# Reading a nanobody interface with a DUF721 protein, edit by edit

A phenylalanine projects from a helix of the target, a DUF721 domain-containing protein from Ilumatobacter, and the starting nanobody gathers side chains around its ring. No binding was measured here; every structure and outcome is a computed prediction.

Target sequence: MDDPVPITRSLDNIMKSLRGTDRIQVGGLFSKWDDAVGAQISAHVKPIKLDKGTLLVEADEAAWATQVKFLSDTIISRLHDVARVDIDRVEVRVKSARRGR

Starting nanobody: DVQLVESGGGLVQPGGSLRLSCAASGFTFSSNLMSWFRQAPGKEREFIGAINLSGRSKTYAVSEKGRFTISRDNSKNTLYLQMNSLRPEDTAVYYCAAGLVISPGNDFSLVDYWGQGTLVTVSS

The predicted pose of the binder on its target:
């Protein structure tokens, strides 16, 4: 029974979903987020996932989501320069109390 | 080797207009968020506004009340500030800046480069 879900299929699905980044770059993004965006943004906005070149982030308030939308192209540029990660766009959602997270 | 050089400051009468320029060199201008700040004598440095990389999106401090317009020309590596309906309280040294600026919370710790400033004096 020690056969996990076929790793090759899971990896193939992840690889197909990755664009402009690879697994090393995704790890760099999450570890370098604070450095790329600074303490204020990182305290209020968390990276959630990278899918097909789109970085989904979650803001704790609508005002911070508005700030991230204004800064989207700057965040992409800083992720390239600071974390060596290439992404195409940033999407932001606001954390809701019903999600609990 | 990085330089931000502001120009266009000077003496102007109340109600007048002035256009400031900031010439950038030594870095990739089109890859940087650009901002204007000012500092009046005896006051802390004040955020005026910022413009995104493409120049299509801008944000302004509430205090300027629609009198100022930020623009950029990436082909000339130049940032601009058009100031209209000037008042004596606009008297300050005006600075351009390159880098990430977060106006909610006034976080300027990720500004990479500051200009030397240009003096604007508005006097009757």
């Amino acid at each position: 029974m020690d056969d996990p879900v076929p790793i090759t299929r899971s990896l193939d699905n992840i690889m197909k979903s990755l664009r402009g980044t690879d697994r090393i770059q995704v790890g760099g993004l999450f570890s370098k987020w604070d450095d790329a965006v600074g303490a204020q943004i990182s305290a209020h906005v968390k990276p959630i996932k990278l899918d097909k070149g789109t970085l989904l982030v979650e803001a704790d308030e609508a005002a911070w989501a508005t700030q991230v939308k204004f800064l989207s192209d700057t965040i992409i540029s800083r992720l390239h320069d600071v974390a060596r990660v290439d992404i195409d766009r940033v999407e932001v959602r606001v954390k809701s109390a019903r999600r609990g997270r | 080797d990085v330089q931000l050089v502001e120009s266009g400051g000077g003496l102007v009468q109340p109600g007048g207009s002035l256009r400031l320029s900031c010439a950038a060199s030594g870095f990739t201008f089109s890859s940087n968020l650009m901002s204007w700040f000012r500092q009046a004598p005896g006051k802390e440095r004040e955020f005026i506004g910022a413009i995104n990389l493409s120049g299509r999106s801008k944000t302004y401090a509430v205090s300027e009340k629609g009198r100022f317009t930020i623009s950029r020309d990436n082909s000339k590596n130049t940032l601009y500030l058009q100031m209209n309906s000037l008042r004596p309280e606009d008297t300050a040294v005006y600075y351009c800046a390159a880098g990430l600026v977060i106006s909610p919370g006034n976080d300027f710790s990720l500004v990479d480069y500051w200009g030397q400033g240009t003096l604007v004096t508005v006097s009757s």

Numbering is sequential along each chain, with no antibody scheme applied. The ring belongs to target Phe70, which meets the binder's CDR1 and CDR2 loops, while CDR3 reaches toward target Val37, Ile41, Trp64 and Gln67. Each step edits the binder and is compared with the incumbent, the best design so far.

## Step 1: Ser103Pro

Ser103, in CDR3, only grazes target Gln67. Incorporating Ser103Pro is predicted to reduce affinity, so serine stays. The variant cannot be placed reliably on the target, leaving no contacts to interpret. Proline restricts the backbone and removes its amide hydrogen, which may disturb the loop.

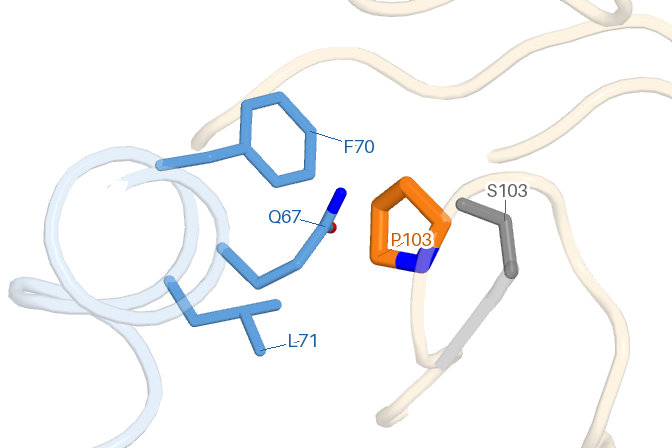
Ser103Pro is shown with the old side chain in gray, the new one in orange, and target Gln67, Phe70 and Leu71 in blue. Dashes in these pictures mark polar contacts in a single prediction; the text counts only contacts that most of the models share.

## Step 2: Lys58Trp

Lys58, in CDR2, lies at the fringe of target Phe70. After Lys58Trp, the modelled interface is plausibly as stable as before, and the incumbent stands. Tryptophan hardly reaches the ring either, suggesting that its extra surface goes unused.

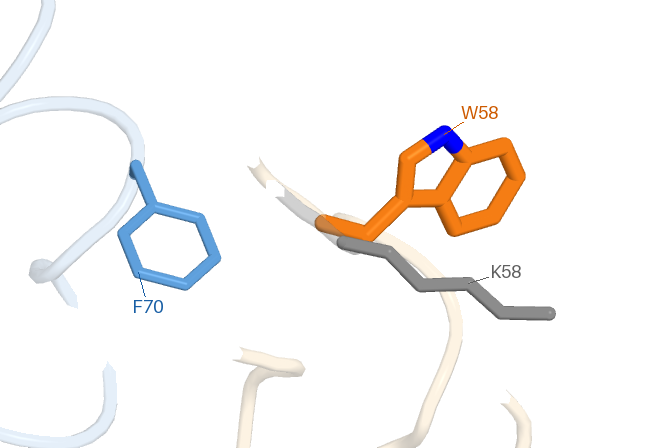
Lys58Trp is shown beside target Phe70.

## Step 3: Ser31Arg

Ser31, in CDR1, brushes target Ser77. In the prediction, Ser31Arg appears to boost binding, and it joins the incumbent. Arginine hydrogen-bonds to Ser77 and forms a salt bridge with target Asp81. Its length and positive charge probably let it engage an acid beyond serine's reach.

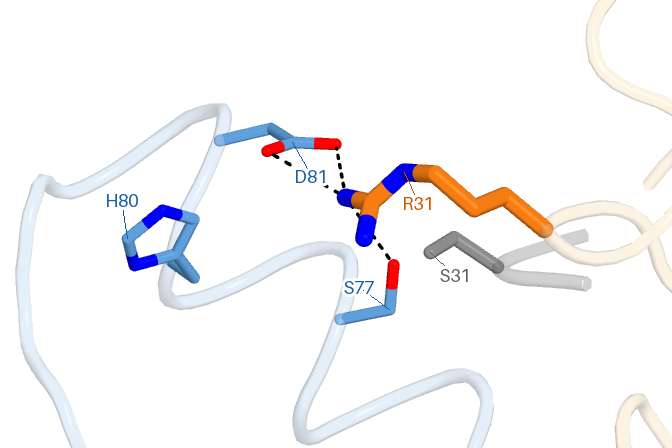
Ser31Arg is shown with target Ser77, His80 and Asp81.

## Step 4: Asn52Asp

Asn52, in CDR2, rests against target Asp73 and hydrogen-bonds to it. When Asn52Asp is applied, contact with the target is expected to weaken, so asparagine stays. The edit brings negative charges together, and binder Leu53 loses its backbone hydrogen bond to Asp73. Since the side chain's shape hardly changes, repulsion is the likely cause.

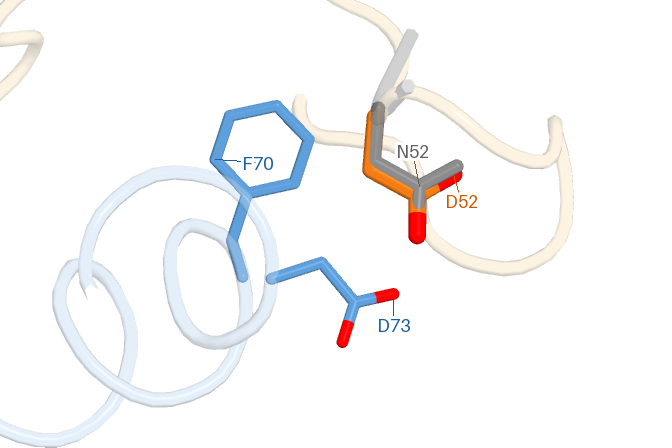
Asn52Asp is shown with target Phe70 and Asp73.

## Step 5: Ser57Phe

Ser57, in CDR2, sits against target Phe70. Relative to the incumbent, the predicted binding outcome for Ser57Phe is a loss, and the edit is dropped. The new ring also meets Phe70, so the contacts do not explain the result; there may be little room for bulk here.

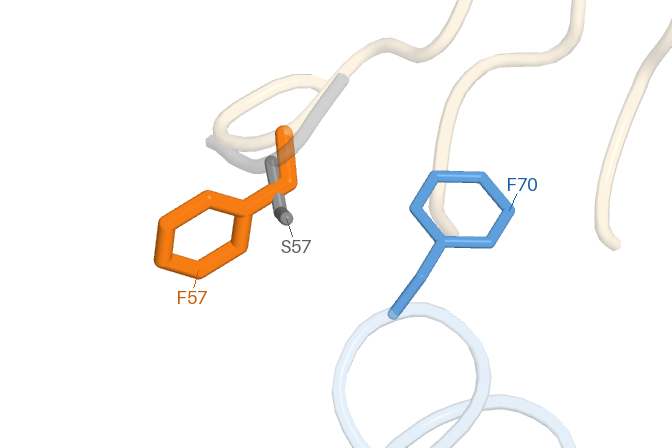
Ser57Phe is shown beside target Phe70.

## Step 6: Ser103Asn + Pro104Leu

In the incumbent's CDR3, Ser103 now hydrogen-bonds to target Gln67, while Pro104 lies against target Trp64 and Gln67. The predicted effect of Ser103Asn + Pro104Leu on affinity is strongly beneficial, and both edits are carried forward.

Asn103 only skims Gln67. Leu104 keeps proline's partners, adds target Ala63 and makes a backbone hydrogen bond to Gln67. Leucine offers a longer nonpolar side chain and a free backbone amide, a plausible explanation, although this step cannot separate the edits.

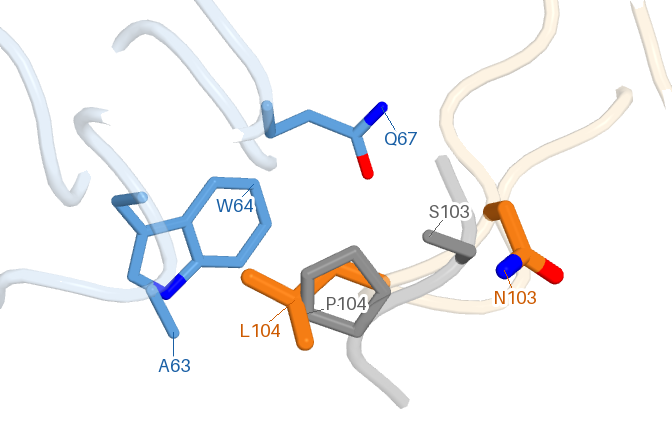
Ser103Asn + Pro104Leu is shown with target Ala63, Trp64 and Gln67.

## Step 7: Asp112Tyr

Asp112, in CDR3, makes marginal contact with target Arg78. Incorporating Asp112Tyr is predicted to reduce affinity sharply, so aspartate stays. Tyrosine lies against Arg78 and hydrogen-bonds to it, but binder Leu33 loses its contact with target Leu71, and the backbone bond to target Gln67 shifts from Leu104 to Asn103. These rearrangements, or removing a negative charge near arginine, may outweigh the new contacts.

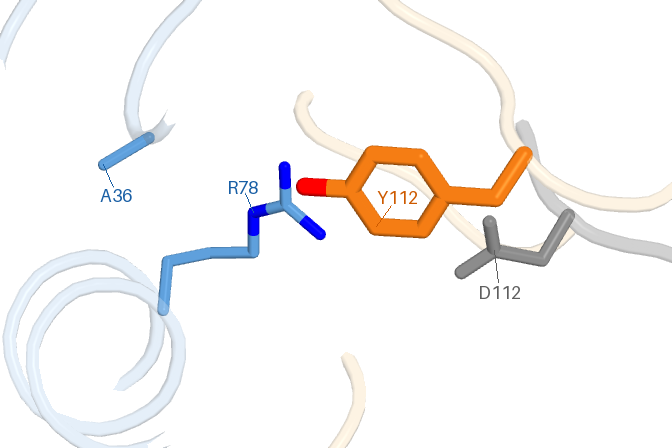
Asp112Tyr is shown with target Ala36 and Arg78.

## Step 8: Asn103Phe + Leu104His

Asn103 grazes target Gln67, while Leu104 covers target Ala63, Trp64 and Gln67. After Asn103Phe + Leu104His, the modelled interface is plausibly less stable, and neither edit is kept.

Phe103 meets Gln67 and target Phe70, and both it and binder Val101 gain backbone bonds to Gln67. His104 retains its own backbone bond but no longer packs against Gln67, and binder Leu33 leaves target Leu71. The more polar histidine may suit this patch less well, though either edit could be responsible.

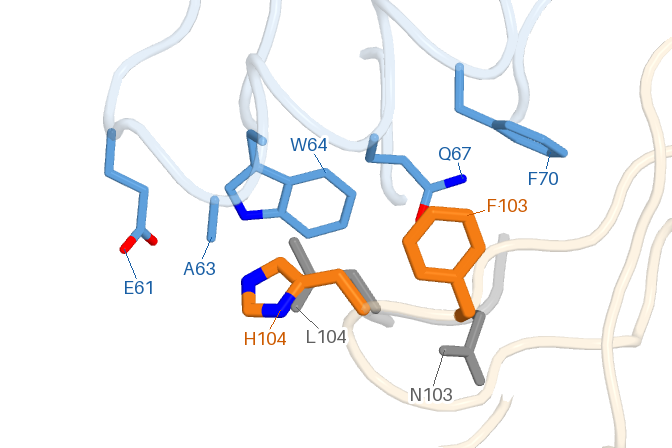
Asn103Phe + Leu104His is shown with target Ala63, Trp64, Gln67 and Phe70.

## Step 9: Ala50Leu

Ala50, in CDR2, is tucked against target Phe70. Compared with the incumbent, Ala50Leu brings a large loss in predicted binding, and alanine remains. No dependable bound arrangement emerges. Perhaps alanine's small methyl group leaves a space for the ring that leucine would fill.

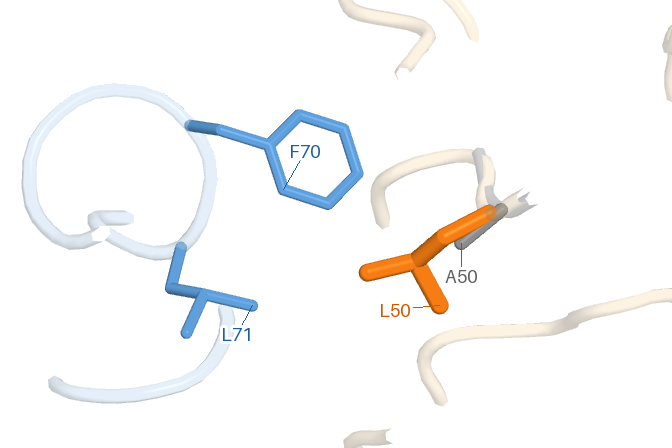
Ala50Leu, laid onto the incumbent's pose, is shown with target Phe70 and Leu71.

## Step 10: Thr59Tyr + Leu104Pro

Thr59, in CDR2, flanks target Phe70, and Leu104 spans target Ala63, Trp64 and Gln67. The expected effect of Thr59Tyr + Leu104Pro on affinity is severely detrimental, so the incumbent holds. Tyr59 still meets Phe70, while proline gives up Ala63 and the backbone bond to Gln67. This fits the reading of step 6, though tyrosine's bulk may also contribute.

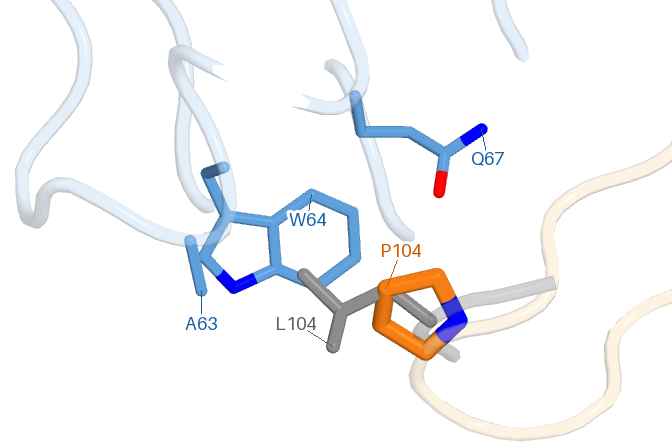
Leu104Pro is shown with target Ala63, Trp64 and Gln67.

## Step 11: Leu110Val

Leu110, in CDR3, lightly brushes target Asp35, Val37, Gly38 and Arg78. With Leu110Val applied, contact is predicted to weaken greatly, and leucine stays.

Valine has no consistent target partner. Binder Leu100 gains target Ile41, but Leu33 loses target Leu71, Asp107 loses target Gln40, and the backbone bond to target Gln67 moves from Leu104 to Asn103. Such scattered changes suggest that Leu110 helps position the loop.

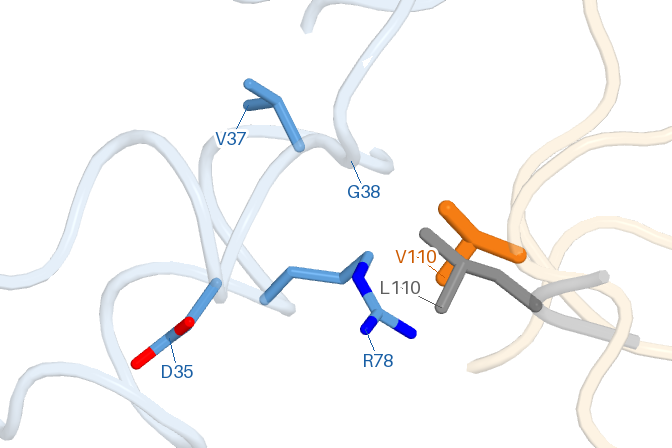
Leu110Val is shown with target Asp35, Val37, Gly38 and Arg78.

## Step 12: Leu53Gln + Ser57Ile

In CDR2, Leu53 lies across target Asp73 and Thr74, with a backbone hydrogen bond to Asp73, and Ser57 adjoins target Phe70. After Leu53Gln + Ser57Ile, the computed interface is plausibly much less stable, and both are discarded.

Gln53 trades leucine's contacts for a hydrogen bond to Thr74, Ile57 still meets Phe70, and binder Leu33 loses target Leu71. Lost packing at 53, crowding at 57, or both could account for this.

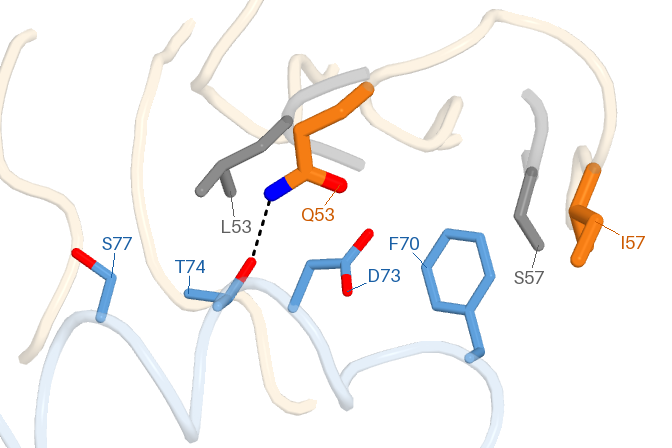
Leu53Gln + Ser57Ile is shown with target Phe70, Asp73, Thr74 and Ser77.

## Step 13: Leu100Gly + Asp107Asn

In CDR3, Leu100 nestles among target Val37, Leu71 and Arg78, and Asp107 rests on target Gln40. In the prediction, Leu100Gly + Asp107Asn appears to compromise binding badly, and the incumbent stands. The complex is too uncertain to read. Glycine probably empties a hydrophobic contact and loosens the loop, but the charge change at 107 may matter too.

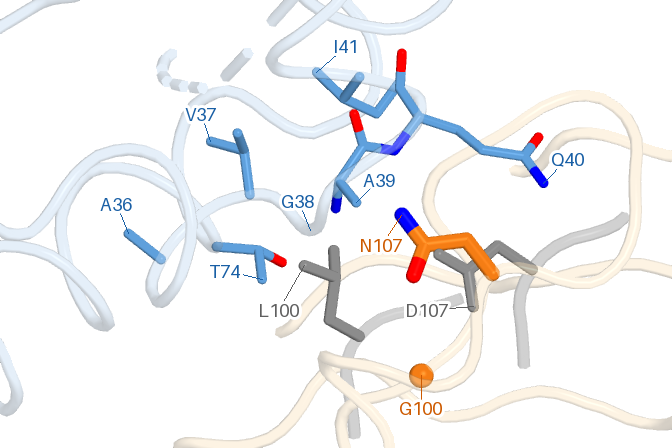
Leu100Gly + Asp107Asn is shown with target residues including Val37, Gln40, Ile41 and Thr74.

## Step 14: Ile51Asp + Asn103Phe

Ile51, in CDR2, scarcely reaches target Phe70, and Asn103 skims target Gln67. When Ile51Asp + Asn103Phe is applied, contact is expected to weaken, so neither is adopted.

Asp51 remains peripheral, while Phe103 again meets Gln67 and Phe70 and bonds to Gln67 through the backbone. Binder Asn52 gains Phe70, but Leu33 loses target Leu71 and Leu53 loses its bond to target Asp73. A charge at 51 may unsettle CDR2, although Phe103 also features in step 8's predicted loss.

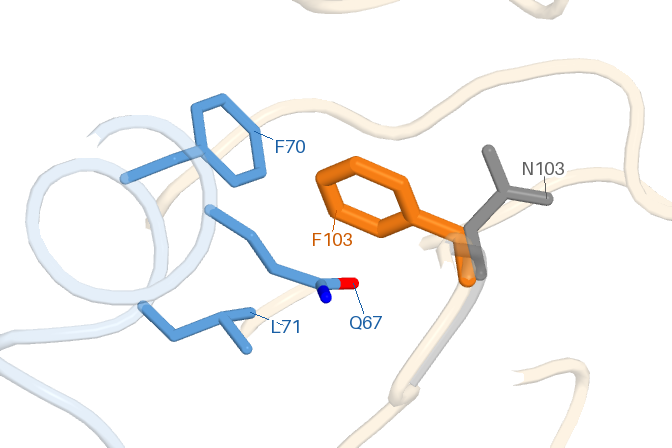
Asn103Phe is shown with target Gln67, Phe70 and Leu71.

## Step 15: Lys58Ala + Asn103Ser

Lys58 and Asn103 make only glancing contact with target Phe70 and Gln67, respectively. Against the incumbent, the predicted binding outcome for Lys58Ala + Asn103Ser is a gain, and both are carried forward. Ala58 stays at the fringe, whereas Ser103 hydrogen-bonds to Gln67 through both backbone and side chain. Serine's short hydroxyl group may fit well here, though alanine's share is unresolved.

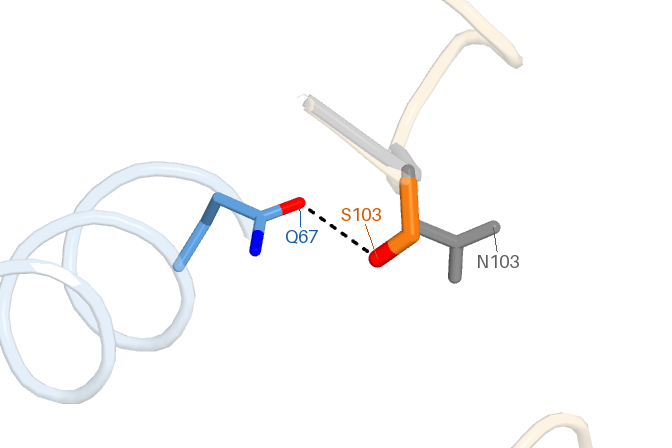
Asn103Ser is shown beside target Gln67.

## Step 16: Leu33Lys + Leu53Tyr

Leu33, in CDR1, presses against target Phe70 and Leu71, while Leu53 covers target Asp73 and Thr74. Incorporating Leu33Lys + Leu53Tyr is predicted to reduce affinity steeply, so both leucines stay. The variant finds no trustworthy placement. Burying lysine's charge against nonpolar residues is probably costly, and tyrosine may crowd the helix.

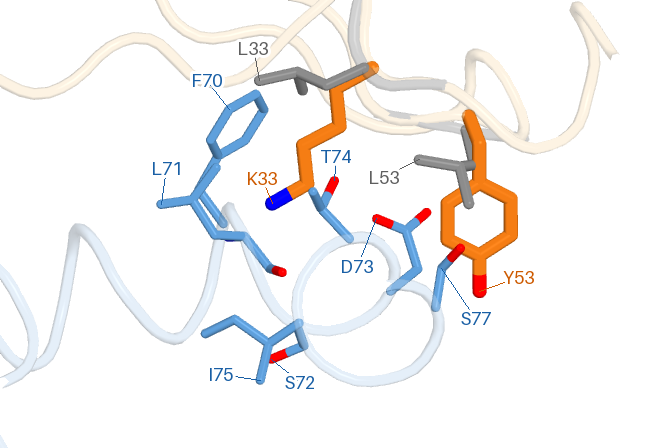
Leu33Lys + Leu53Tyr, laid onto the incumbent's pose, is shown with target Phe70, Leu71, Asp73 and Thr74.

## Step 17: Leu104Pro + Gly105Asp

Leu104 contacts target Ala63, Trp64 and Gln67, and its CDR3 neighbor Gly105 grazes target Gln40. After Leu104Pro + Gly105Asp, the modelled interface is plausibly far less stable, and the incumbent remains. Pro104 holds no lasting target contact, and Asp105 merely brushes Gln40 and Trp64. Adding proline while removing a flexible glycine may reshape this turn.

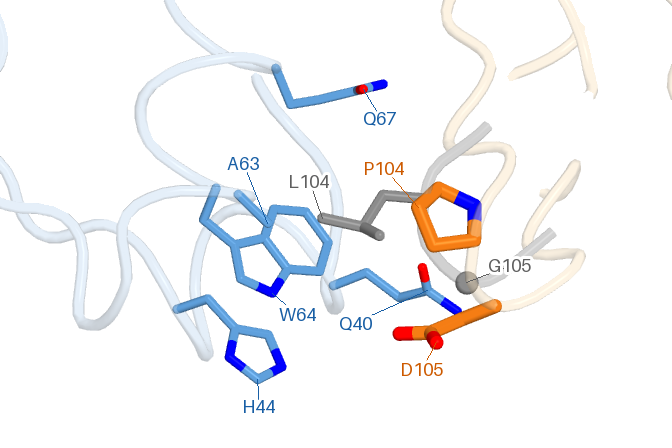
Leu104Pro + Gly105Asp is shown with target Gln40, His44, Ala63, Trp64 and Gln67.

## Step 18: Val101Ile + Leu110Gln

In CDR3, Val101 just reaches target Leu71, and Leu110 skirts target Val37 and Gly38. As modelled, Val101Ile + Leu110Gln appears to compromise binding severely, and neither is kept. Ile101 adds only a faint touch on target Gln67, and Gln110 keeps leucine's light contacts, so the interface offers little explanation. A structural role for Leu110 would fit step 11, but Ile101 could contribute.

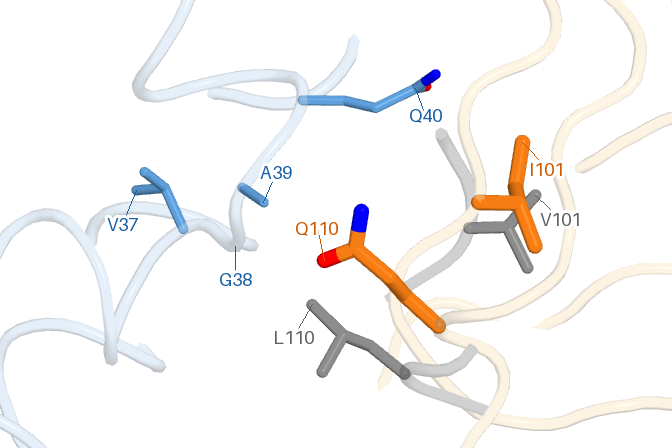
Val101Ile + Leu110Gln is shown with target Val37, Gly38, Ala39 and Gln40.

## The resulting design: Ser31Arg + Lys58Ala + Pro104Leu

The best design overall comes from step 15, with position 103 back at its original serine. It is predicted to bind far better than the start, and its interface is modelled with confidence.

Final nanobody: DVQLVESGGGLVQPGGSLRLSCAASGFTFSRNLMSWFRQAPGKEREFIGAINLSGRSATYAVSEKGRFTISRDNSKNTLYLQMNSLRPEDTAVYYCAAGLVISLGNDFSLVDYWGQGTLVTVSS

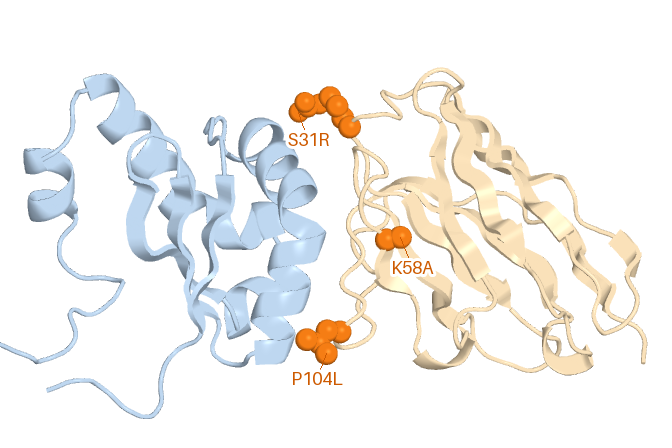
The whole complex is shown with the target in pale blue, the binder in pale orange, and the side chains from Ser31Arg + Lys58Ala + Pro104Leu as orange spheres.

## What this target wants from a binder

Around target Phe70, the predictions favor nonpolar Leu33 and compact Ala50, Ser57 and Thr59 on the binder. Along the same helix, they favor neutral Asn52 and nonpolar Leu53 beside target Asp73, and a long, positive Arg31 reaching target Ser77 and Asp81.

In CDR3, the favored design sets hydrophobic Leu100, Ile102 and Leu104 against the surface formed by target Val37, Ile41, Ala63, Trp64 and Leu71. Binder Ser103 and the Leu104 backbone hydrogen-bond to target Gln67, and Asp107 rests on target Gln40. Several of these preferences rest on paired edits, and Ile102 is never varied.

The predictions argue against bulk at binder positions 50 and 57, negative charge at 52, and proline at 103 or, probably, 104. They also favor keeping Leu110 and Asp112, which appear to matter far more than their light contacts with the target suggest.